# Substitutions in an antibody against a putative dehydratase

A helix-borne glutamate, met in the starting model by antibody arginine, proline, tryptophan and leucine side chains, marks this site on a putative pterin-4-alpha-carbinolamine dehydratase from Planctomycetota.

Target sequence: MAKKPTRPAAGSGPSKAAAAPSAPTSAGGNHAPVISDAEIETRLTTMPEWGHVGEALQRTFIFPDFVKAMTFVDRVAEEAEKAQHHPDILIRYNKVTMTLSTHDSGGITQKDFDLAQAMDRLA

Starting antibody variable domains: VH: QVQLVQSGAEVKKPGASVKVSCKASGYTFTERPMNWMRQAPGQGLEWMGWILLGKGKPTYADKFQGRVTFTLDTSISTAYMELSRLRSDDTAVYYCARLQLYKEAKYYWGQGTLVTVSS VL: DVVMTQSPLSLPVTLGQPASISCRSSQSLLNSLGKNALHWYLQKPGQSPQLLIYLASKRESGVPDRFSGSGSGTDFTLKISRVEAEDVGVYYCMQGLQLPFTFGQGTKLEIK

Structure prediction before any mutation:
């Protein structure tokens, strides 16, 4: 009962110190290839509502009301499940911020662009 | 609302270097690229490369690789282009520009900086 | 590099008449997202270039509807339905499909 675990710094316990896949290289793994920053930015010139924020693609969608925002989120959830690739979703009333990255690959991949394009069609 | 204001015209001799500044105002500095173009007198536009504003990572067109350096000072929202070993055919107007296409997108170009290289 | 070829290079036009400018690319500008990465700029005398049309056919904010863009793949056209005095300048097409970004040679539009 004296297990007062020192709350490890997030880096010590779950830090991937040993278990992190060699994601930066993608060597021999099943991870989608990371797209270079130059190629990301070139593609984003044709996707004007999307931004490159850190290691993610991000867009905020705005709806007339909360019900319509949640309907959009539900449609996105169906597409994400089909693709087996899921966004971070932030909902603030009538605004939905979608953030896309491929954690297993350690960056942005074609999966992120595919789902972003699907979200644009659903809006 | 976004303005890009460049440093003034420069006259240089062959073999010298020039550094052009591009100060952004009226927006939050982002990770989207700042582009550099040039235009020789009476000629068309040529893309020189870009720098990612959030990361400071440059990409150079092959023609300029090894002679051009892009840098940032994010504390004053300013991008820099330095071109070394100048030749007479580097005489041009140099532009910084944001080429982001947004729904209400604005392409914003600086006013241009004339660099004249003459012996 | 993607080569962009404009035609004509010089375009004298009577006020109020239509004008048309062609742009051809050495490869398709249709990207994997189904967008044509082709943009049109106007450089008025003594000014920096300004965007007119993006993604082949979309007008930039504040651009009059007398400007229209069309085309796909390798062939693109900018049209001005009725040329006005403020339309004088050099028109450039630009491809944004791949680095390095490249421009056409320019088309100088003048009132005759």
């Amino acid at each position: 009962m004296a297990k007062k675990p020192t709350r490890p710094a997030a880096g010590s316990g779950p830090s991937k110190a040993a278990a992190a896949p060699s994601a930066p290289t993608s060597a021999g793994g099943n991870h989608a290839p990371v797209i270079s920053d130059a190629e990301i930015e070139t593609r984003l010139t044709t996707m004007p509502e999307w931004g490159h924020v850190g290691e993610a693609l991000q867009r905020t969608f705005i709806f007339p009301d909360f019900v319509k925002a949640m309907t959009f989120v539900d449609r996105v959830a169906e597409e994400a499940e089909k693709a087996q690739h899921h966004p971070d979703i932030l909902i603030r009333y009538n605004k939905v911020t979608m953030t896309l990255s491929t954690h297993d690959s350690g960056g942005i991949t074609q999966k992120d662009f595919d789902l972003a394009q699907a979200m644009d069609r659903l809006a | 609302q976004v303005q890009l204001v460049q440093s003034g015209a420069e006259v240089k001799k062959p073999g010298a270097s020039v550094k052009v500044s591009c100060k952004a105002s009226g927006y939050t500095f982002t990770e989207r690229p700042m582009n550099w173009m040039r235009q020789a007198p009476g000629q068309g536009l040529e893309w020189m490369g870009w720098i990612l504003l959030g990361k400071g990572k440059p990409t150079y067109a092959d023609k300029f690789q090894g002679r051009v350096t892009f840098t940032l000072d994010t504390s004053i929202s300013t991008a820099y282009m330095e071109l070394s070993r100048l030749r007479s055919d580097d005489t041009a107007v140099y532009y910084c520009a944001r080429l982001q296409l947004y729904k209400e997108a604005k392409y914003y170009w600086g006013q241009g900086t004339l660099v004249t290289v003459s012996s | 590099d993607v080569v962009m070829t404009q035609s004509p290079l010089s375009l004298p036009v009577t006020l109020g008449q239509p004008a048309s400018i062609s742009c051809r690319s050495s490869q398709s500008l249709l990207n994997s997202l189904g967008k044509n990465a082709l943009h049109w700029y106007l450089q008025k005398p003594g000014q920096s270039p300004q965007l007119l049309i993006y993604l082949a056919s979309k007008r930039e904010s504040g651009v009059p509807d007398r400007f229209s863009g069309s085309g796909s793949g390798t062939d693109f056209t900018l049209k001005i339905s009725r040329v006005e005095a403020e339309d004088v300048g050099v028109y450039y097409c630009m491809q944004g499909l791949q680095l390095p970004f490249t421009f056409g040679q320019g088309t100088k539009l003048e009132i005759k």

Structures and outcomes alike are computed, not measured, so every binding verdict is a prediction from a modeled interface. Numbering is sequential along each chain. Each round alters the parent sequence, the best design so far, which stays in place unless a variant beats it.

1. What do heavy-chain P33K and Y102R do? The proline rests against target E41 and the tyrosine against target P48. Prediction: the variant is expected to be a far weaker binder. It has no reliable bound model, so contacts cannot explain the drop, though a long, flexible lysine may fit poorly where a compact ring sits.

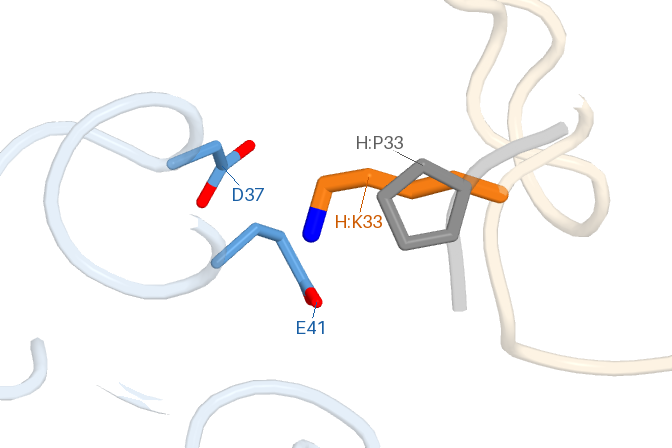
Heavy-chain P33K laid onto the parent's pose, with the old side chain gray, the new one orange, and target D37 and E41 blue. Throughout, dashed lines are the polar contacts of just the one model drawn; the text goes by what most predictions agree on, which may be fewer bonds.

2. How do heavy-chain E31Q and K55W fare with light-chain S32N? The glutamate touches target V53 and hydrogen-bonds to the G54 backbone, the lysine salt-bridges target D37 and E55, and the serine grazes target Q117. Prediction: the variant scores far below the parent. Its placement is uncertain, but tryptophan cannot pair with acidic residues as lysine does, which may contribute.

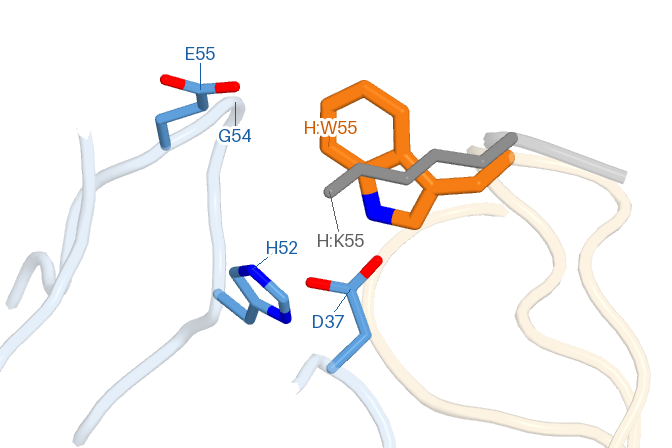
Heavy-chain K55W with target D37, H52, G54 and E55.

3. What about heavy-chain L52I and Y102G? The leucine lies against target D37 and E41, the tyrosine against target P48. Prediction: these substitutions are expected to enhance affinity, and both enter the parent sequence. Isoleucine keeps the same partners, while glycine hardly reaches P48. Different branching or a freer loop might help, but the contacts offer no clear explanation.

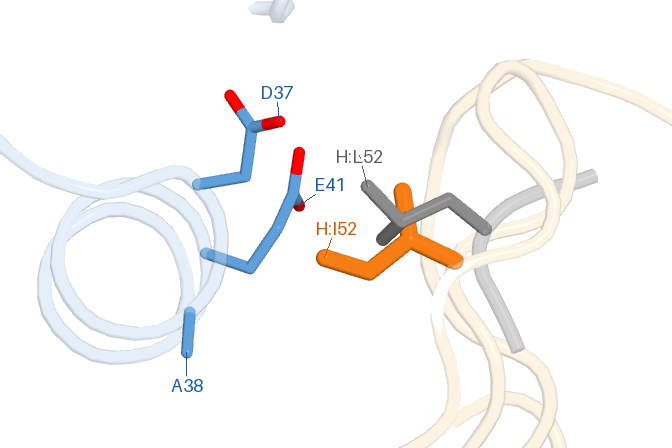
Heavy-chain L52I with target D37, A38 and E41.

4. What follows from heavy-chain R32K and K55L plus light-chain G34T? The arginine salt-bridges target E41 and touches L44, the lysine pairs with target D37, and the glycine brushes target Q117. Prediction: the variant scores below the parent. Heavy-chain K32 hydrogen-bonds to the target W50 backbone, while leucine and threonine only skim target D37 and Q117, respectively. The lost salt bridges are a plausible cost.

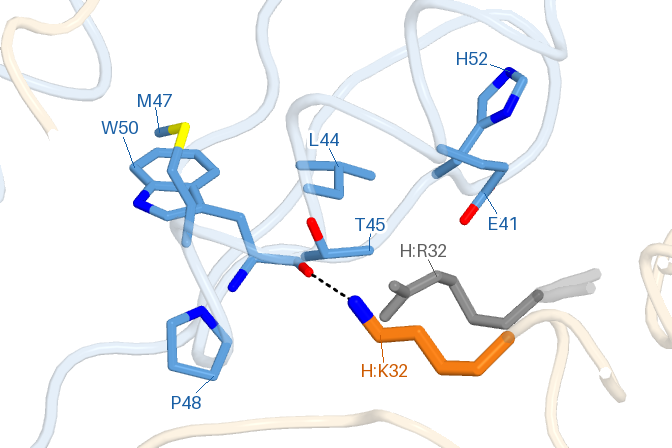
Heavy-chain R32K with target E41, L44, W50 and their neighbors.

5. Do light-chain N31A and G96A matter? The asparagine hydrogen-bonds to target T46, and the glycine lightly touches target T42 and T45. Prediction: the variant scores about level with the parent and is not kept. Light-chain A31 rests on T46, and A96 on T45 with a backbone hydrogen bond. Nearby gains and losses may cancel: light-chain S32, for example, gains a hydrogen bond to target Q117 as light-chain L33 loses its own.

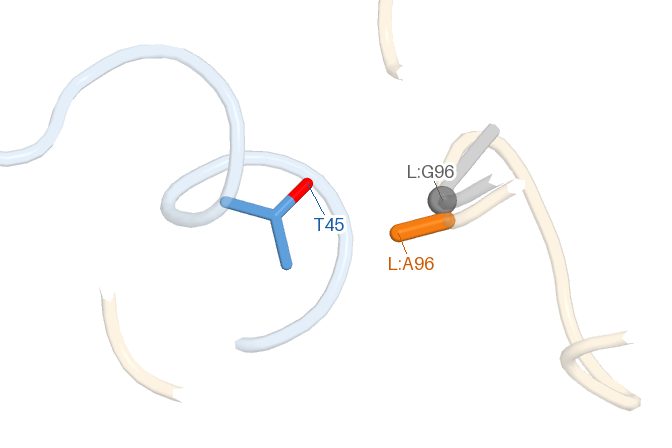
Light-chain G96A with target T45.

6. How do heavy-chain R32I and K55D combine with light-chain N31S? The arginine and lysine salt-bridge target E41 and D37, respectively, and the asparagine hydrogen-bonds to target T46. Prediction: the set is expected to reduce affinity sharply. No trustworthy complex emerges. Removing positive charge and adding a carboxylate beside an acidic patch probably turns attraction into repulsion.

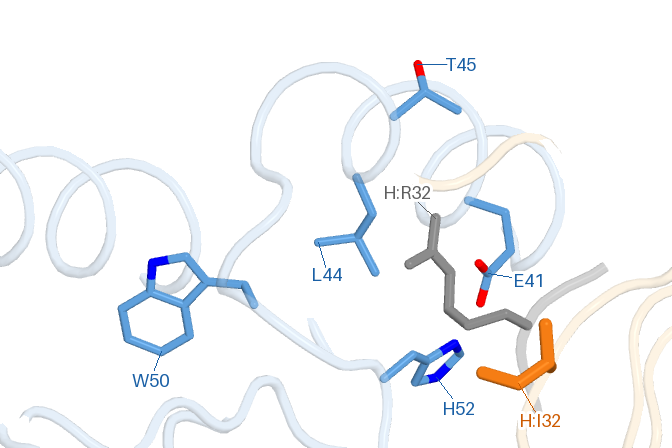
Heavy-chain R32I laid onto the parent's pose, with target E41, L44, T45, W50 and H52.

7. What happens with heavy-chain L101V and light-chain K35S and L55N? The heavy-chain leucine contacts target T45. Both light-chain residues touch target T46, the lysine also hydrogen-bonding to its backbone. Prediction: affinity is expected to stay about the same, and the parent stands. Valine meets target P48, while serine and asparagine touch T46. The asparagine now supplies the bond to the backbone, perhaps compensating for lysine.

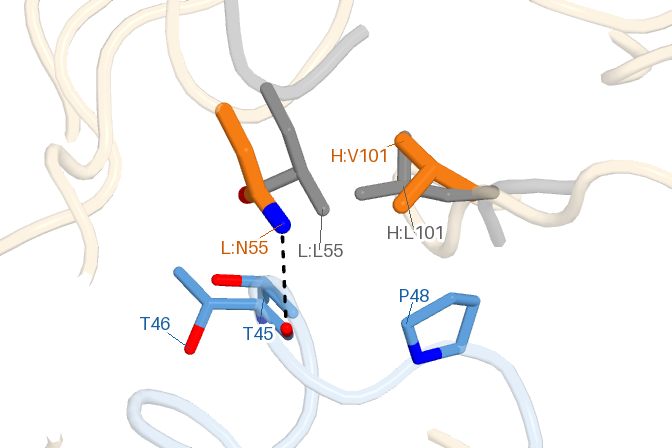
Light-chain L55N and heavy-chain L101V with target T45, T46 and P48.

8. Where do heavy-chain E31L and K55E with light-chain G96Q land? The glutamate bonds to the target G54 backbone, the lysine pairs with target D37, and the glycine grazes target T42 and T45. Prediction: the variant scores far below the parent. Glutamine gains packing and a backbone hydrogen bond at T45, but heavy-chain L101 loses contact there. Heavy-chain L31 merely brushes target E41, and heavy-chain E55 finds no lasting partner, plausibly through charge repulsion.

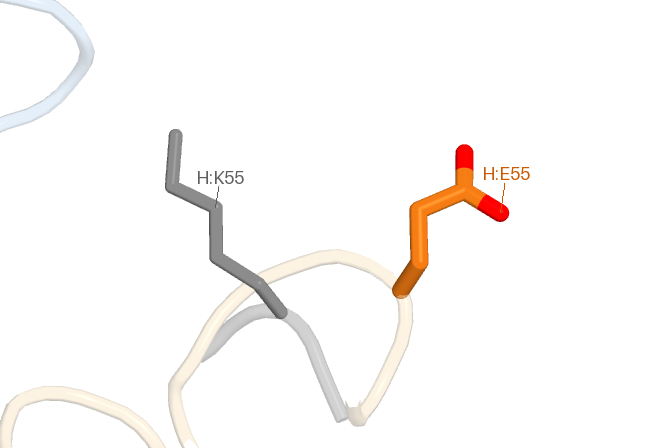
Heavy-chain K55E, with the parent laid onto the variant's pose and no target residue drawn.

9. What comes of heavy-chain I52L and K55P with light-chain F101V? Isoleucine touches target D37 and E41, lysine salt-bridges D37, and phenylalanine skims target T42. Prediction: this is expected to be a much weaker binder. Leucine retains only E41, and neither proline nor valine holds a contact, although light-chain L99 now meets T42. Losing the grip on D37 is a likely factor.

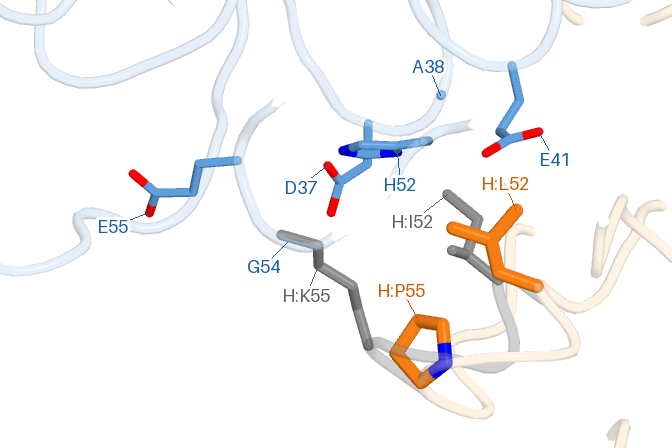
Heavy-chain I52L and K55P with target D37, E41, E55 and their neighbors.

10. What if heavy-chain R32Q and P33N are paired? Arginine salt-bridges target E41 and touches L44, while proline leans on E41. Prediction: the pair is expected to reduce affinity. Asparagine touches and hydrogen-bonds to E41, but glutamine has no stable partner and the antibody shifts position. The new bond apparently cannot offset those changes.

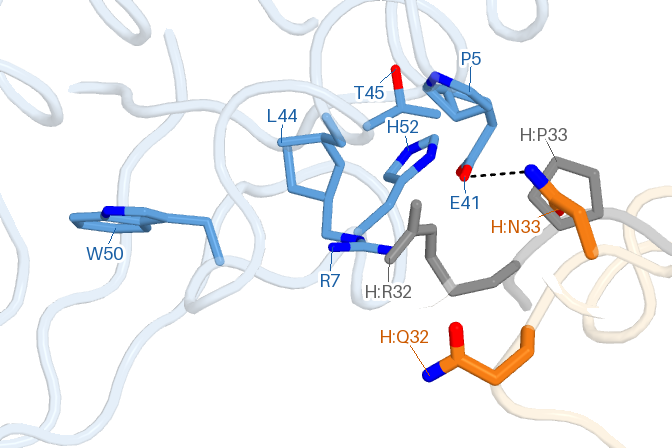
Heavy-chain R32Q and P33N with target residues including E41, L44, T45 and W50.

11. How do light-chain N31A, L33N and G96A behave together? Asparagine bonds to target T46, and glycine grazes target T42 and T45. Leucine lies against target M47 and Q117, its backbone bonding to the latter. Prediction: the variant scores above the parent and replaces it. The alanines make their round 5 contacts, while light-chain N33 touches Q117 and hydrogen-bonds to the T46 backbone, a bond light-chain K35 loses. Only L33N separates this variant from round 5, so it earns the credit in this background, probably through its amide.

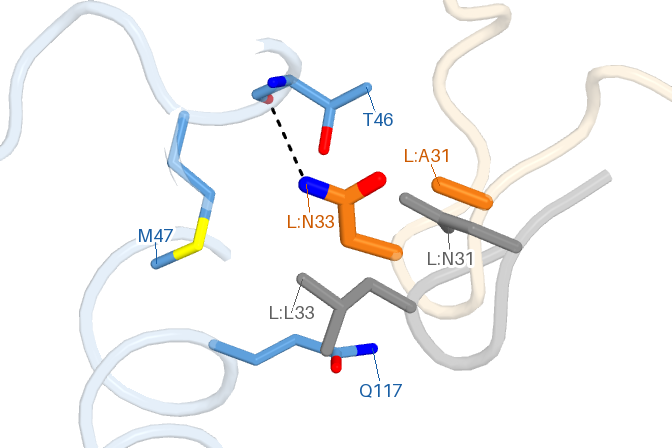
Light-chain L33N and N31A with target T46, M47 and Q117.

12. What is the effect of heavy-chain R32K and L101F with light-chain L99I? Arginine presses against and salt-bridges target E41. The heavy-chain leucine brushes target T45 and P48, the light-chain leucine target T42. Prediction: the variant is expected to be a weaker binder. Lysine keeps the salt bridge without the packing, and the other new side chains make only glancing contact. Charge alone may not replace arginine's broad, flat tip.

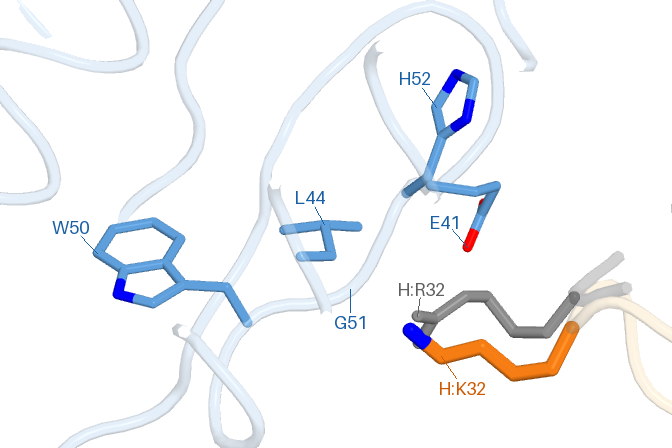
Heavy-chain R32K with target E41, L44, W50, G51 and H52.

13. What do light-chain K35N, L55Y and A96N bring? Lysine touches target T46, leucine touches target T46 and P48, and alanine meets target T45 with packing and a backbone hydrogen bond. Prediction: this is expected to be a stronger binder, and it becomes the parent sequence. Light-chain N35 adds a bond to the T46 backbone, tyrosine bonds to the T45 backbone while covering P48, and light-chain N96 preserves alanine's contacts. Heavy-chain R32 trades target E41 for L44 packing and bonds to the target P48 and W50 backbones, while heavy-chain E31 loses its bond to target G54. The added backbone bonding may explain the gain.

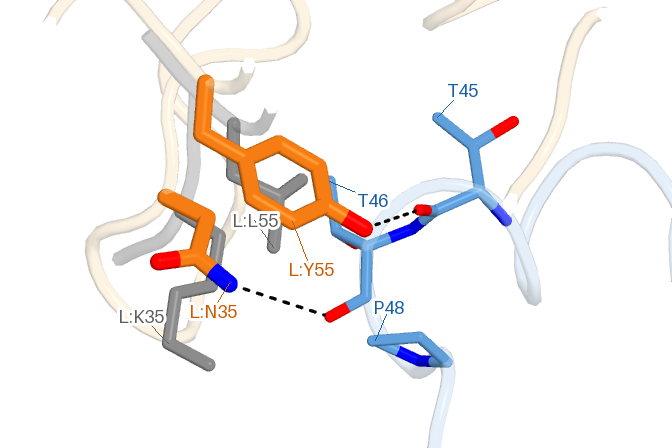
Light-chain L55Y and K35N with target T45, T46 and P48.

14. How does the interface respond to heavy-chain T59Y with light-chain Q98L and F101P? The old residues just reach target A38, T42 and T45, respectively. Prediction: the substitutions are expected to reduce affinity greatly. No dependable model shows why. Proline might distort its loop, or the old residues might support the antibody's own structure.

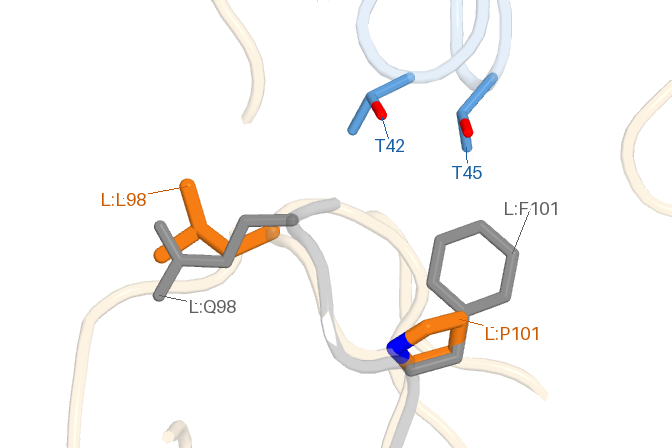
Light-chain Q98L and F101P laid onto the parent's pose, with target T42 and T45.

15. What results from heavy-chain Q100N with light-chain Y55L and N96A? Glutamine hydrogen-bonds to target T45 and the E41 backbone. Tyrosine bonds to the T45 backbone and covers target P48, while asparagine holds T45. Prediction: the variant scores below the parent. Alanine preserves the T45 contacts, but the shorter heavy-chain N100 has no steady partner, and leucine offers only packing against target T46 and P48. Heavy-chain R32 swaps its backbone partners for the E41 salt bridge, and heavy-chain L101 leaves P48. Lost hydrogen bonds probably contribute.

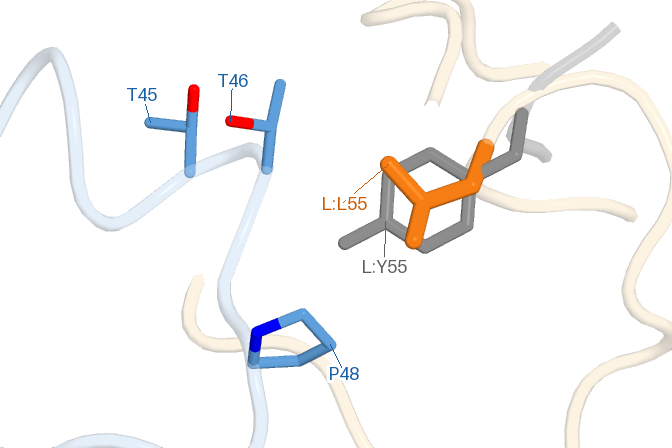
Light-chain Y55L with target T45, T46 and P48.

The best design comes from round 13 and scores far above the start, with a confidently modeled interface. It carries heavy-chain L52I and Y102G and light-chain N31A, L33N, K35N, L55Y and G96N.

Final sequence: VH: QVQLVQSGAEVKKPGASVKVSCKASGYTFTERPMNWMRQAPGQGLEWMGWIILGKGKPTYADKFQGRVTFTLDTSISTAYMELSRLRSDDTAVYYCARLQLGKEAKYYWGQGTLVTVSS VL: DVVMTQSPLSLPVTLGQPASISCRSSQSLLASNGNNALHWYLQKPGQSPQLLIYYASKRESGVPDRFSGSGSGTDFTLKISRVEAEDVGVYYCMQNLQLPFTFGQGTKLEIK

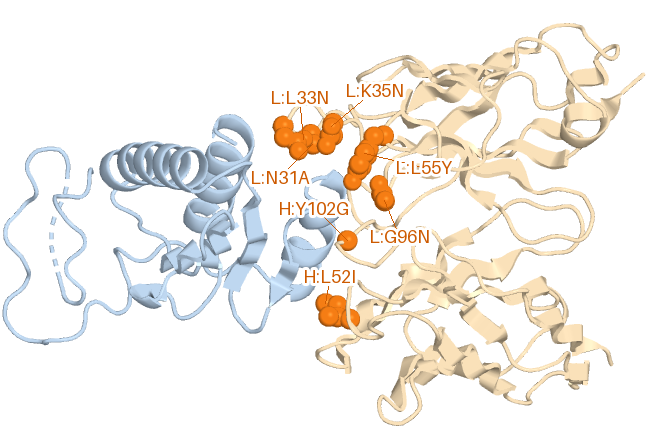
The whole final complex, with the target pale blue, the binder pale orange and side chains that differ from the start as orange spheres.

What does this target want? At its acidic patch, the predictions favor positive charge backed by nonpolar packing. Heavy-chain K55 and K57 pair with target D37, the former also with target E55, while heavy-chain P33, W50 and I52 cover the helix around target E41. Long hydrogen-bond donors suit heavy-chain positions 32 and 100, where arginine and glutamine reach the target backbone.

Around target T45, T46 and P48, the predictions favor neutral hydrogen-bonding residues, namely light-chain N33, N35 and Y55, supported by light-chain A31 and N96 and heavy-chain L101. They disfavor neutral or acidic replacements for heavy-chain K55, shorter side chains at heavy-chain 32 and 100, and changes to heavy-chain P33 or light-chain F101. Each of these cautions rests on combined substitutions, so the blame on any single position remains an inference.